Student: How does a binder cover a greasy patch while satisfying the charged and polar groups around it? That is the problem at this site on a GFA family protein from Pseudomonadota, where hydrophobic side chains lie among loops bearing arginines and exposed backbone.

The target is: MDTTSPTAHPAYEGRCLCGQVSYVATGEPVFQFNCHCDDCRKSTGCAYAPIMFFARAAVKVSGNLTYHAMRGGSGHTIARGFCGGCGAQIVGDADMVGSLLSIRAGTLDDPGLYQPKADVFVSQAAAWDAMDPRLPKYDRWPPRRA

The starting minibinder, of 93 residues, is: QENLSYEEKLEKLEKKEDAIYDVGELLGVDEELTNMFVFILDNYFEQNPNIEAIDKLRRMLQEDMFNYALEYLLPEDDEEGKEDLYERFKALQ

Predicted complex (target, then binder):
Amino acid sequence: MDTTSPTAHPAYEGRCLCGQVSYVATGEPVFQFNCHCDDCRKSTGCAYAPIMFFARAAVKVSGNLTYHAMRGGSGHTIARGFCGGCGAQIVGDADMVGSLLSIRAGTLDDPGLYQPKADVFVSQAAAWDAMDPRLPKYDRWPPRRA
Amino acid sequence: QENLSYEEKLEKLEKKEDAIYDVGELLGVDEELTNMFVFILDNYFEQNPNIEAIDKLRRMLQEDMFNYALEYLLPEDDEEGKEDLYERFKALQ
């Protein structure tokens, strides 16, 4: 009946390590998940990337991001935005989901707002990658339901 | 819409997911990549089982799929093929 979620947060705020880049994302993320693929491991220097997708129009970034763009396996471009001063990766901008923008949840001012729904690409995970056993695990993206 | 049971909403979600697969097939998008788009919709439904919101997200994702196909899956110089694909895509909407 009540469509306003009691767990909804009207804004997700965060910043890079040095504070020169900050953001506000309004409303709920569309999707939240941990990605364990090789690119995410390498780009973060961590076991996985904690990813929140928001509608692009809902995200306002203050300060200047530096981007490193790469072509994915299907030829699409993923541009990863980081603070040029401190190196913290903030955004992911994949042109195959151009209506969305991703935020790396480790940059949230309140990291408790991040509630991942799944671990994906676990087939590429490093052996030392300890995961929450309560989350569903998928070797890649979840397959089509039968 | 506001009086639908959860099971009725789930049936409508499944039809919208099927629509994403139909668009993926039309556009030549690999099924694994299409699975990503469906996964996004499915997970948004779990936190917000509102059919109008889900349909809005479905439309946004299908437009993303179309733009991806236009940019990466069709030859750059095939303007006639791009226009034909657009018309067929619109017919599925």

Tutor: Every structure and binding outcome here is computed, not measured. At the start, binder helix 2 lies across target F31, M96, V97 and W141, helix 3 meets the target's D95 to S99 loop, and helix 1 reaches target R144. Each mutant builds on the running best, initially this design.

Student: Is E32K with M36G a predicted improvement?

Tutor: No, a large regression. In helix 2, E32 loses its salt bridge to target R140, and glycine gives up the methionine's packing against target M96 and most of that against W141. Charge reversal and lost hydrophobic cover could both contribute.

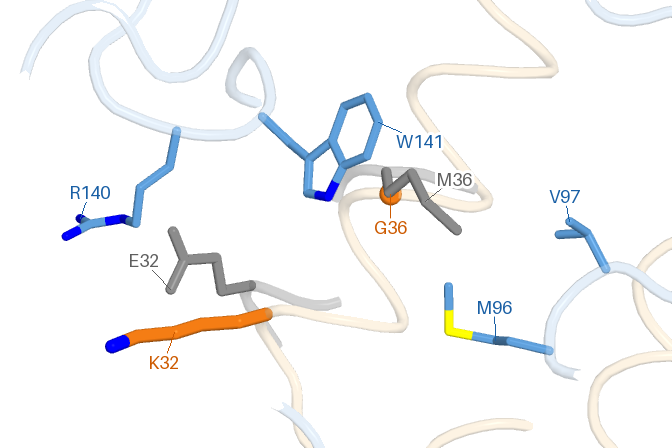
M36G and E32K near target M96, R140 and W141, with old side chains gray, new ones orange and target residues blue. In every panel, a dashed line is a polar contact in that particular model; the text follows the consensus of the predictions, so the two can differ.

Student: Up, down or flat: predicted binding after Y21Q, N43D and M60V?

Tutor: Far down. The original residues, in helices 1, 2 and 3, rest against target R144, F31 and K117, and S99, respectively. The mutant cannot be placed reliably, so its contacts offer no explanation.

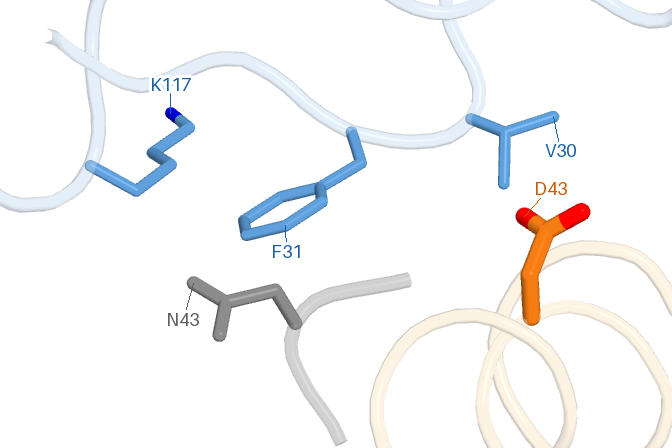
N43D, overlaid on the earlier pose, beside target V30, F31 and K117.

Student: Does modelled binding survive E31K, E32W and D64E intact?

Tutor: No, it weakens sharply, and the binding geometry is uncertain. Beforehand, E31 grazes target R144, E32 pairs with target R140, and D64 in helix 3 hydrogen-bonds to target S99. Removing acids near arginines may hurt, as may lengthening D64.

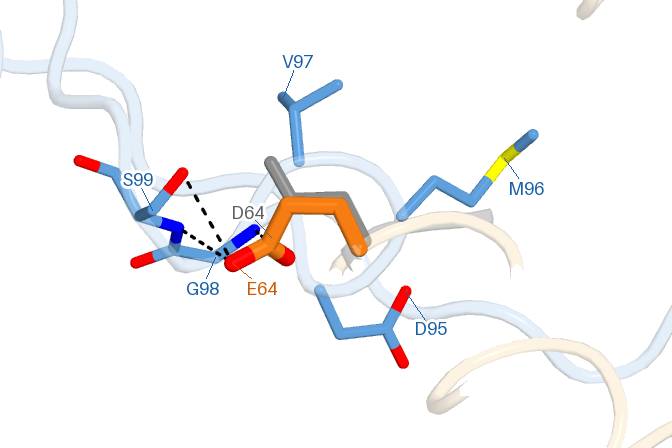
D64E beside target D95 through S99.

Student: Suppose M36E, M65L and Y86W are present. Is the binder expected to be poorer?

Tutor: Yes, much poorer. E36 hydrogen-bonds to target W141 but leaves target M96, while L65 only brushes that methionine and W86, in helix 4, has no lasting target contact. A charge in a hydrophobic spot is the likeliest cause, though it is not isolated.

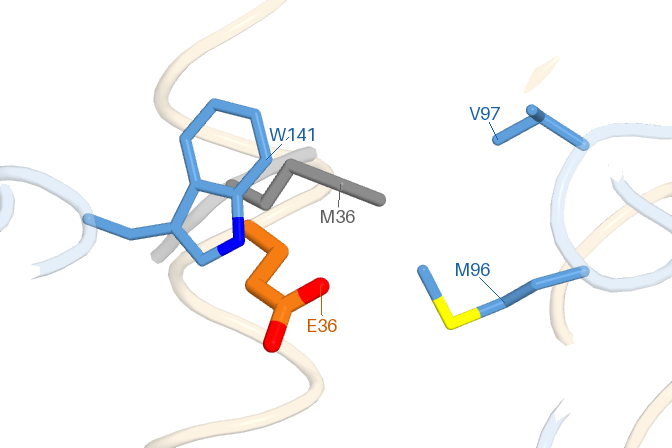
M36E among target M96, V97 and W141.

Student: With N43S and N50Q, is predicted binding stronger or weaker?

Tutor: Neither, it is comparable. Serine in helix 2 keeps target F31 and lets go of K117, suggesting that the lysine contact is dispensable. Binder loop position 50 has no stable contact either way. The starting design remains the running best.

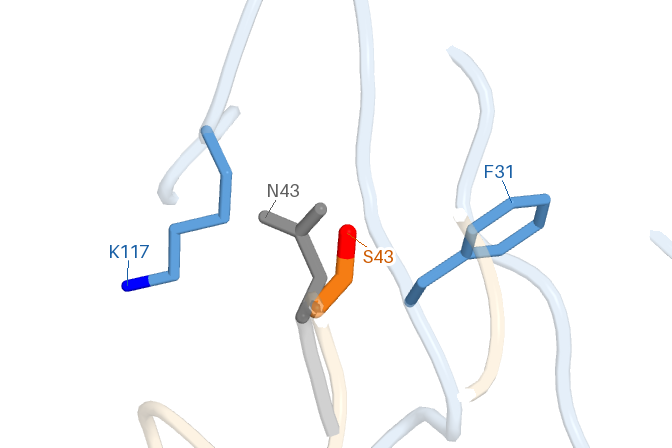
N43S beside target F31 and K117.

Student: Do L33D, F39A and N43S improve predicted binding?

Tutor: Yes, and all three helix 2 changes enter the running best. D33 still lies against target M96, and S43 against target F31. A39 keeps target F31 and P142 but surrenders A118, V120, Y138 and W141, while binder E14 and E17 gain bonds to target R144. Lost packing hardly explains a gain, but perhaps less bulk lets the helix settle differently.

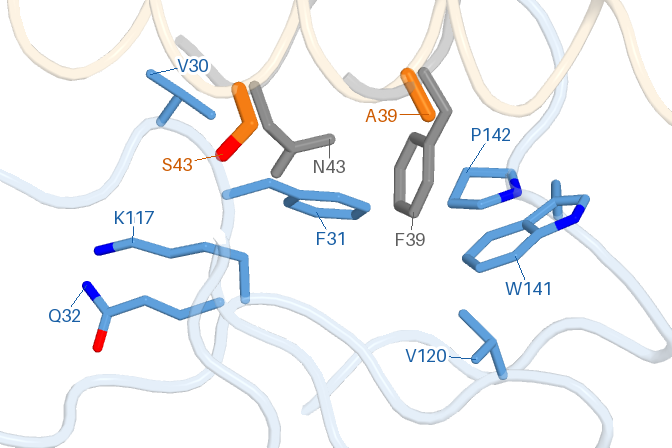
F39A and N43S near target F31, K117, V120, W141 and P142.

Student: Is modelled binding up, down or flat after E32D, P49L and Y72N?

Tutor: Flat, so none is kept. The shorter acid still pairs with target R140, and binder loop position 49 stays off the interface. In helix 3, N72 loses the tyrosine's hydrogen bonds to target T77 and D95. Binder Y68 now leans on that aspartate, possibly compensating.

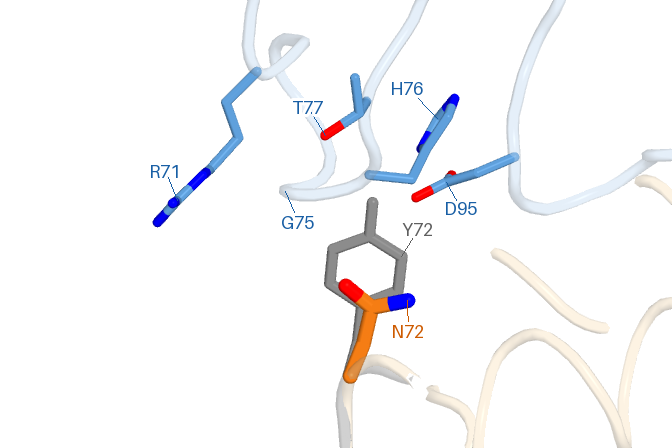
Y72N near target H76, T77 and D95.

Student: Does predicted binding withstand E17W, M36V and F37L?

Tutor: No, it falls steeply, with no dependable placement. In the running best, E17 pairs with target R144, while M36 and F37 cover target M96 and V97. Smaller side chains may cover that patch poorly, but the acid's removal could also matter.

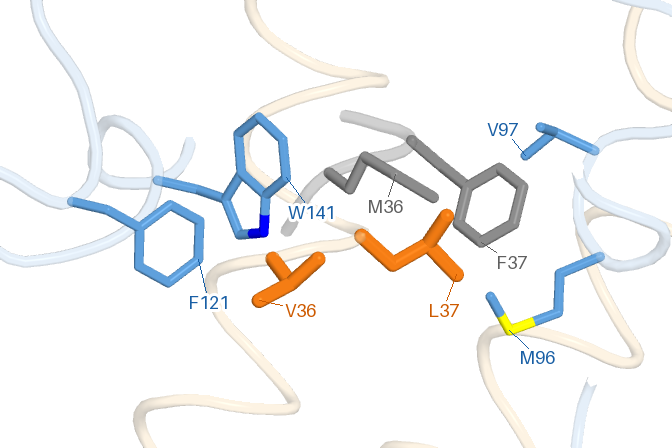
M36V and F37L beside target M96, V97, F121 and W141.

Student: Suppose D18A, Y21M and L61F are present. Is this a poorer binder in the prediction?

Tutor: Yes, a poorer one. M21 in helix 1 and F61 in helix 3 gain packing against target R144 and L100, respectively, but binder positions 17 and 18 both lose salt bridges to that arginine. The added packing apparently fails to cover the losses.

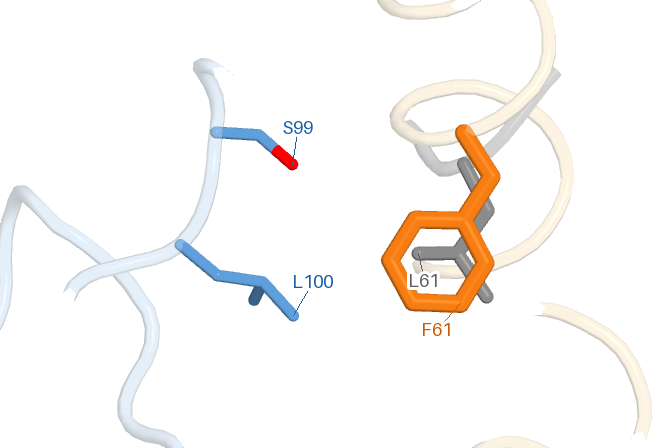
L61F beside target S99 and L100.

Student: Would you expect a stronger or weaker binder from E14Y with M60A?

Tutor: Stronger, as predicted, and both join the running best. In helix 1, position 14 trades a backbone hydrogen bond with target R144 for packing against R145, a good partner for an aromatic ring. A60 largely withdraws from target S99. Binder E31 and N35 now bond to target R144, replacing the salt bridges from binder E17 and D18. Neither change can be credited alone.

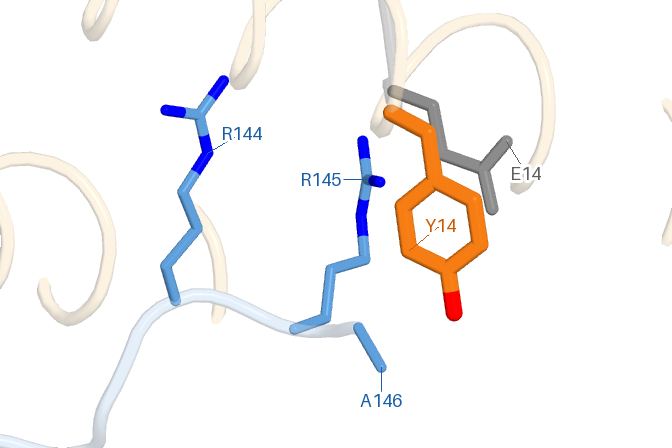
E14Y near target R144, R145 and A146.

Student: Does E17L with D33E represent a predicted improvement?

Tutor: No, a regression. E33 gains a hydrogen bond to target S74, but leucine cannot keep E17's salt bridge, now with target R145. Binder Y14 and E31 also lose their arginine contacts, so that rearrangement may outweigh the new bonds.

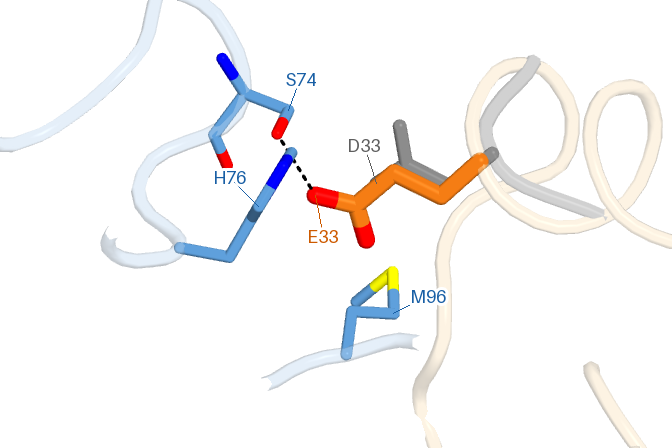
D33E beside target S74, H76 and M96.

Student: Up, down or flat for computed binding after E31F and D64E?

Tutor: Far down, without a trustworthy pose. Phenylalanine cannot replace the salt bridge from binder E31 to target R144, and glutamate may be too long for D64's place against target V97, G98 and S99. Both mutants carrying D64E fare badly, but both also alter E31.

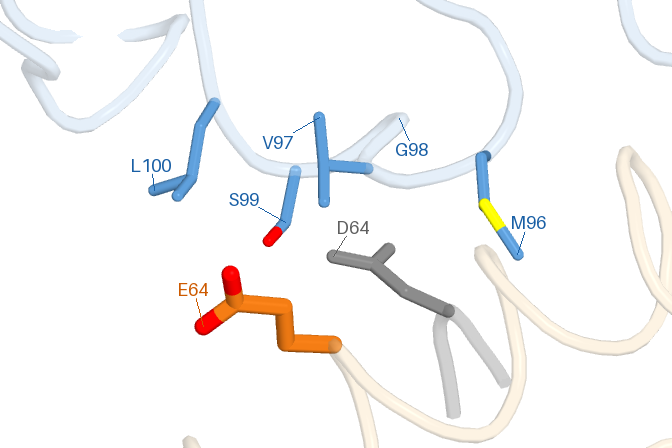
D64E, overlaid on the earlier pose, beside target M96 through L100.

Student: Does predicted binding come through E32D and N35D intact?

Tutor: No, it weakens. D32 retains target R140, but D35 in helix 2 loses the packing on target P143 and the hydrogen bond to R144's backbone. Since E32D is tolerated earlier, suspicion falls on N35D, whose side chain can no longer donate a hydrogen bond.

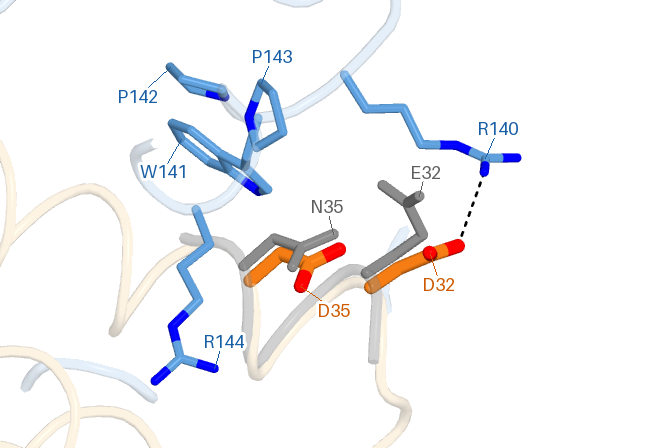
N35D and E32D along target R140 through R144.

Student: Suppose I40F and Y72N are present. Does the predicted binding become poorer?

Tutor: No, it is about as good, and the running best stands. In helix 2, phenylalanine meets the same target residues as isoleucine, V30, F31, F53 and L100, so that patch seems to have room for a ring. N72 again sheds the tyrosine's hydrogen bonds as binder Y68 picks up target D95.

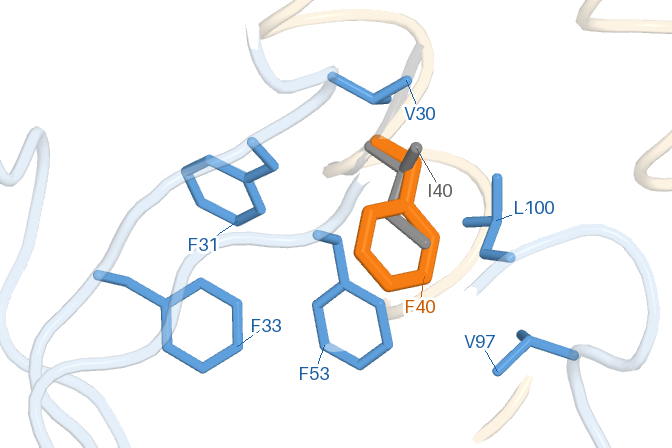
I40F among target V30, F31, F53 and L100.

Student: With Y21E, A60I and Y72W, is the modelled binder stronger or weaker?

Tutor: Much weaker. Y21 normally lies against target R144, A60 skims target S99, and Y72 bonds to target T77 and D95. Lost aromatic packing or added bulk could be responsible, but no credible pose emerges to distinguish them.

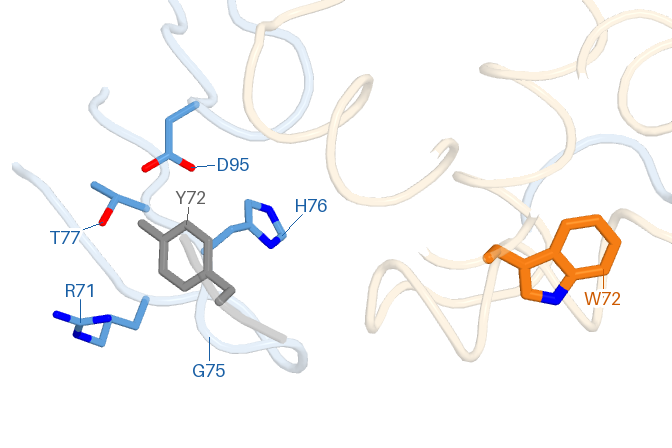
Y72W, overlaid on the earlier pose, near target H76, T77 and D95.

Student: Are E32D, D33L and L57F a predicted improvement?

Tutor: No, neither better nor worse, so they are left behind. D32 holds target R140, L33 touches target M96 as the aspartate does, and F57 in helix 3 adds target L100 to V30. Restoring leucine without evident cost suggests that D33 is not essential.

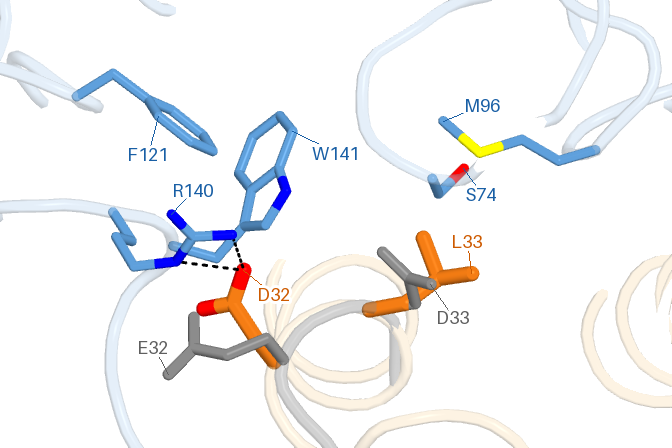
E32D and D33L near target M96, R140 and W141.

Student: Does expected binding go up, down or stay flat after L57F and D64Q?

Tutor: Far down. F57 still meets target V30. Q64 bonds to the backbone of target G98 and S99, but loses the bond to the serine's side chain and the packing on V97 and G98. With L57F tolerated in the previous mutant, the inference is that this loop prefers the short aspartate.

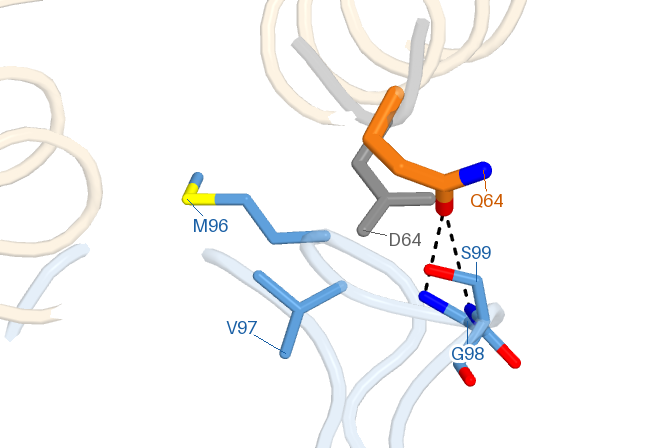
D64Q beside target M96, V97, G98 and S99.

Student: Does modelled binding survive E17Y, I40L and Y68E?

Tutor: No, it weakens greatly, and the binder's position is unresolved. The changes remove an acid paired with target R145, reshape the side chain on target F31 and F53, and put a charge where Y68 covers target H76 and M96. Their effects cannot be separated.

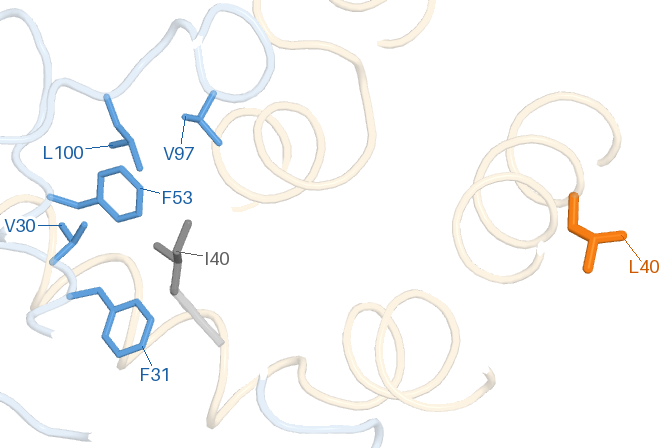
I40L, overlaid on the earlier pose, among target V30, F31, F53 and L100.

Student: Suppose Y21E and Q47W are present. Is a poorer binder predicted?

Tutor: Yes, a far poorer one, with no reliable arrangement on the target. Y21's ring lies against target R144, and Q47 in helix 2 hydrogen-bonds to the backbone of target P29. Losing either the ring or the amide might account for it.

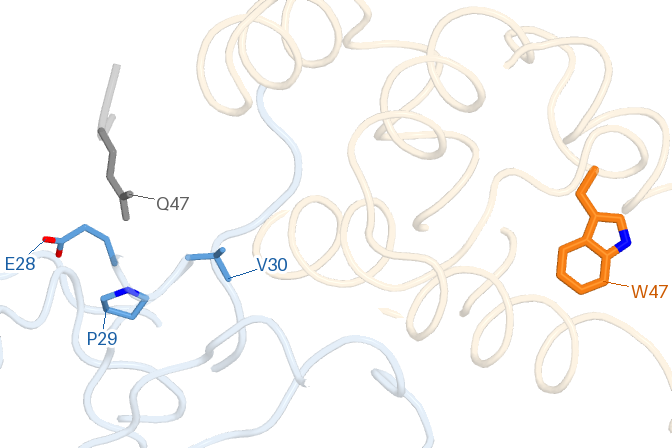
Q47W, overlaid on the earlier pose, beside target E28, P29 and V30.

Student: Which design comes out best overall?

Tutor: The one carrying E14Y, L33D, F39A, N43S and M60A. It is predicted to bind better than the start, with a confidently modelled interface.

Its sequence is: QENLSYEEKLEKLYKKEDAIYDVGELLGVDEEDTNMFVAILDSYFEQNPNIEAIDKLRRALQEDMFNYALEYLLPEDDEEGKEDLYERFKALQ

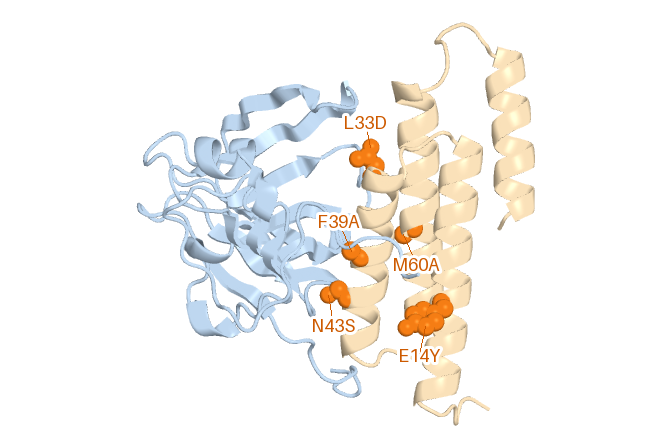
The whole final complex, with the target pale blue, the binder pale orange and side chains that differ from the start as orange spheres.

Student: So what does this target want from a binder?

Tutor: The predictions favor a hydrophobic center on helix 2: M36 and F37 over target M96 and V97, and isoleucine or phenylalanine at 40 against target V30, F31, F53 and L100. Small residues suit binder positions 39, 43 and 60, although none is tested alone.

Around that center, they favor D64 at target S99, and the amides N35 and Q47 at the target's backbone. The target's R140, R144 and R145 are met by acids at binder positions 32, 31 and 17, with Y21 and Y14 alongside. There is latitude for either acid at 32, leucine or aspartate at 33, and tyrosine or asparagine at 72.

They disfavor mutants that shrink or charge position 36, lengthen D64, turn N35 into an acid, or strip acids from beside the target's arginines. Because the changes come in groups, each of these preferences remains an inference.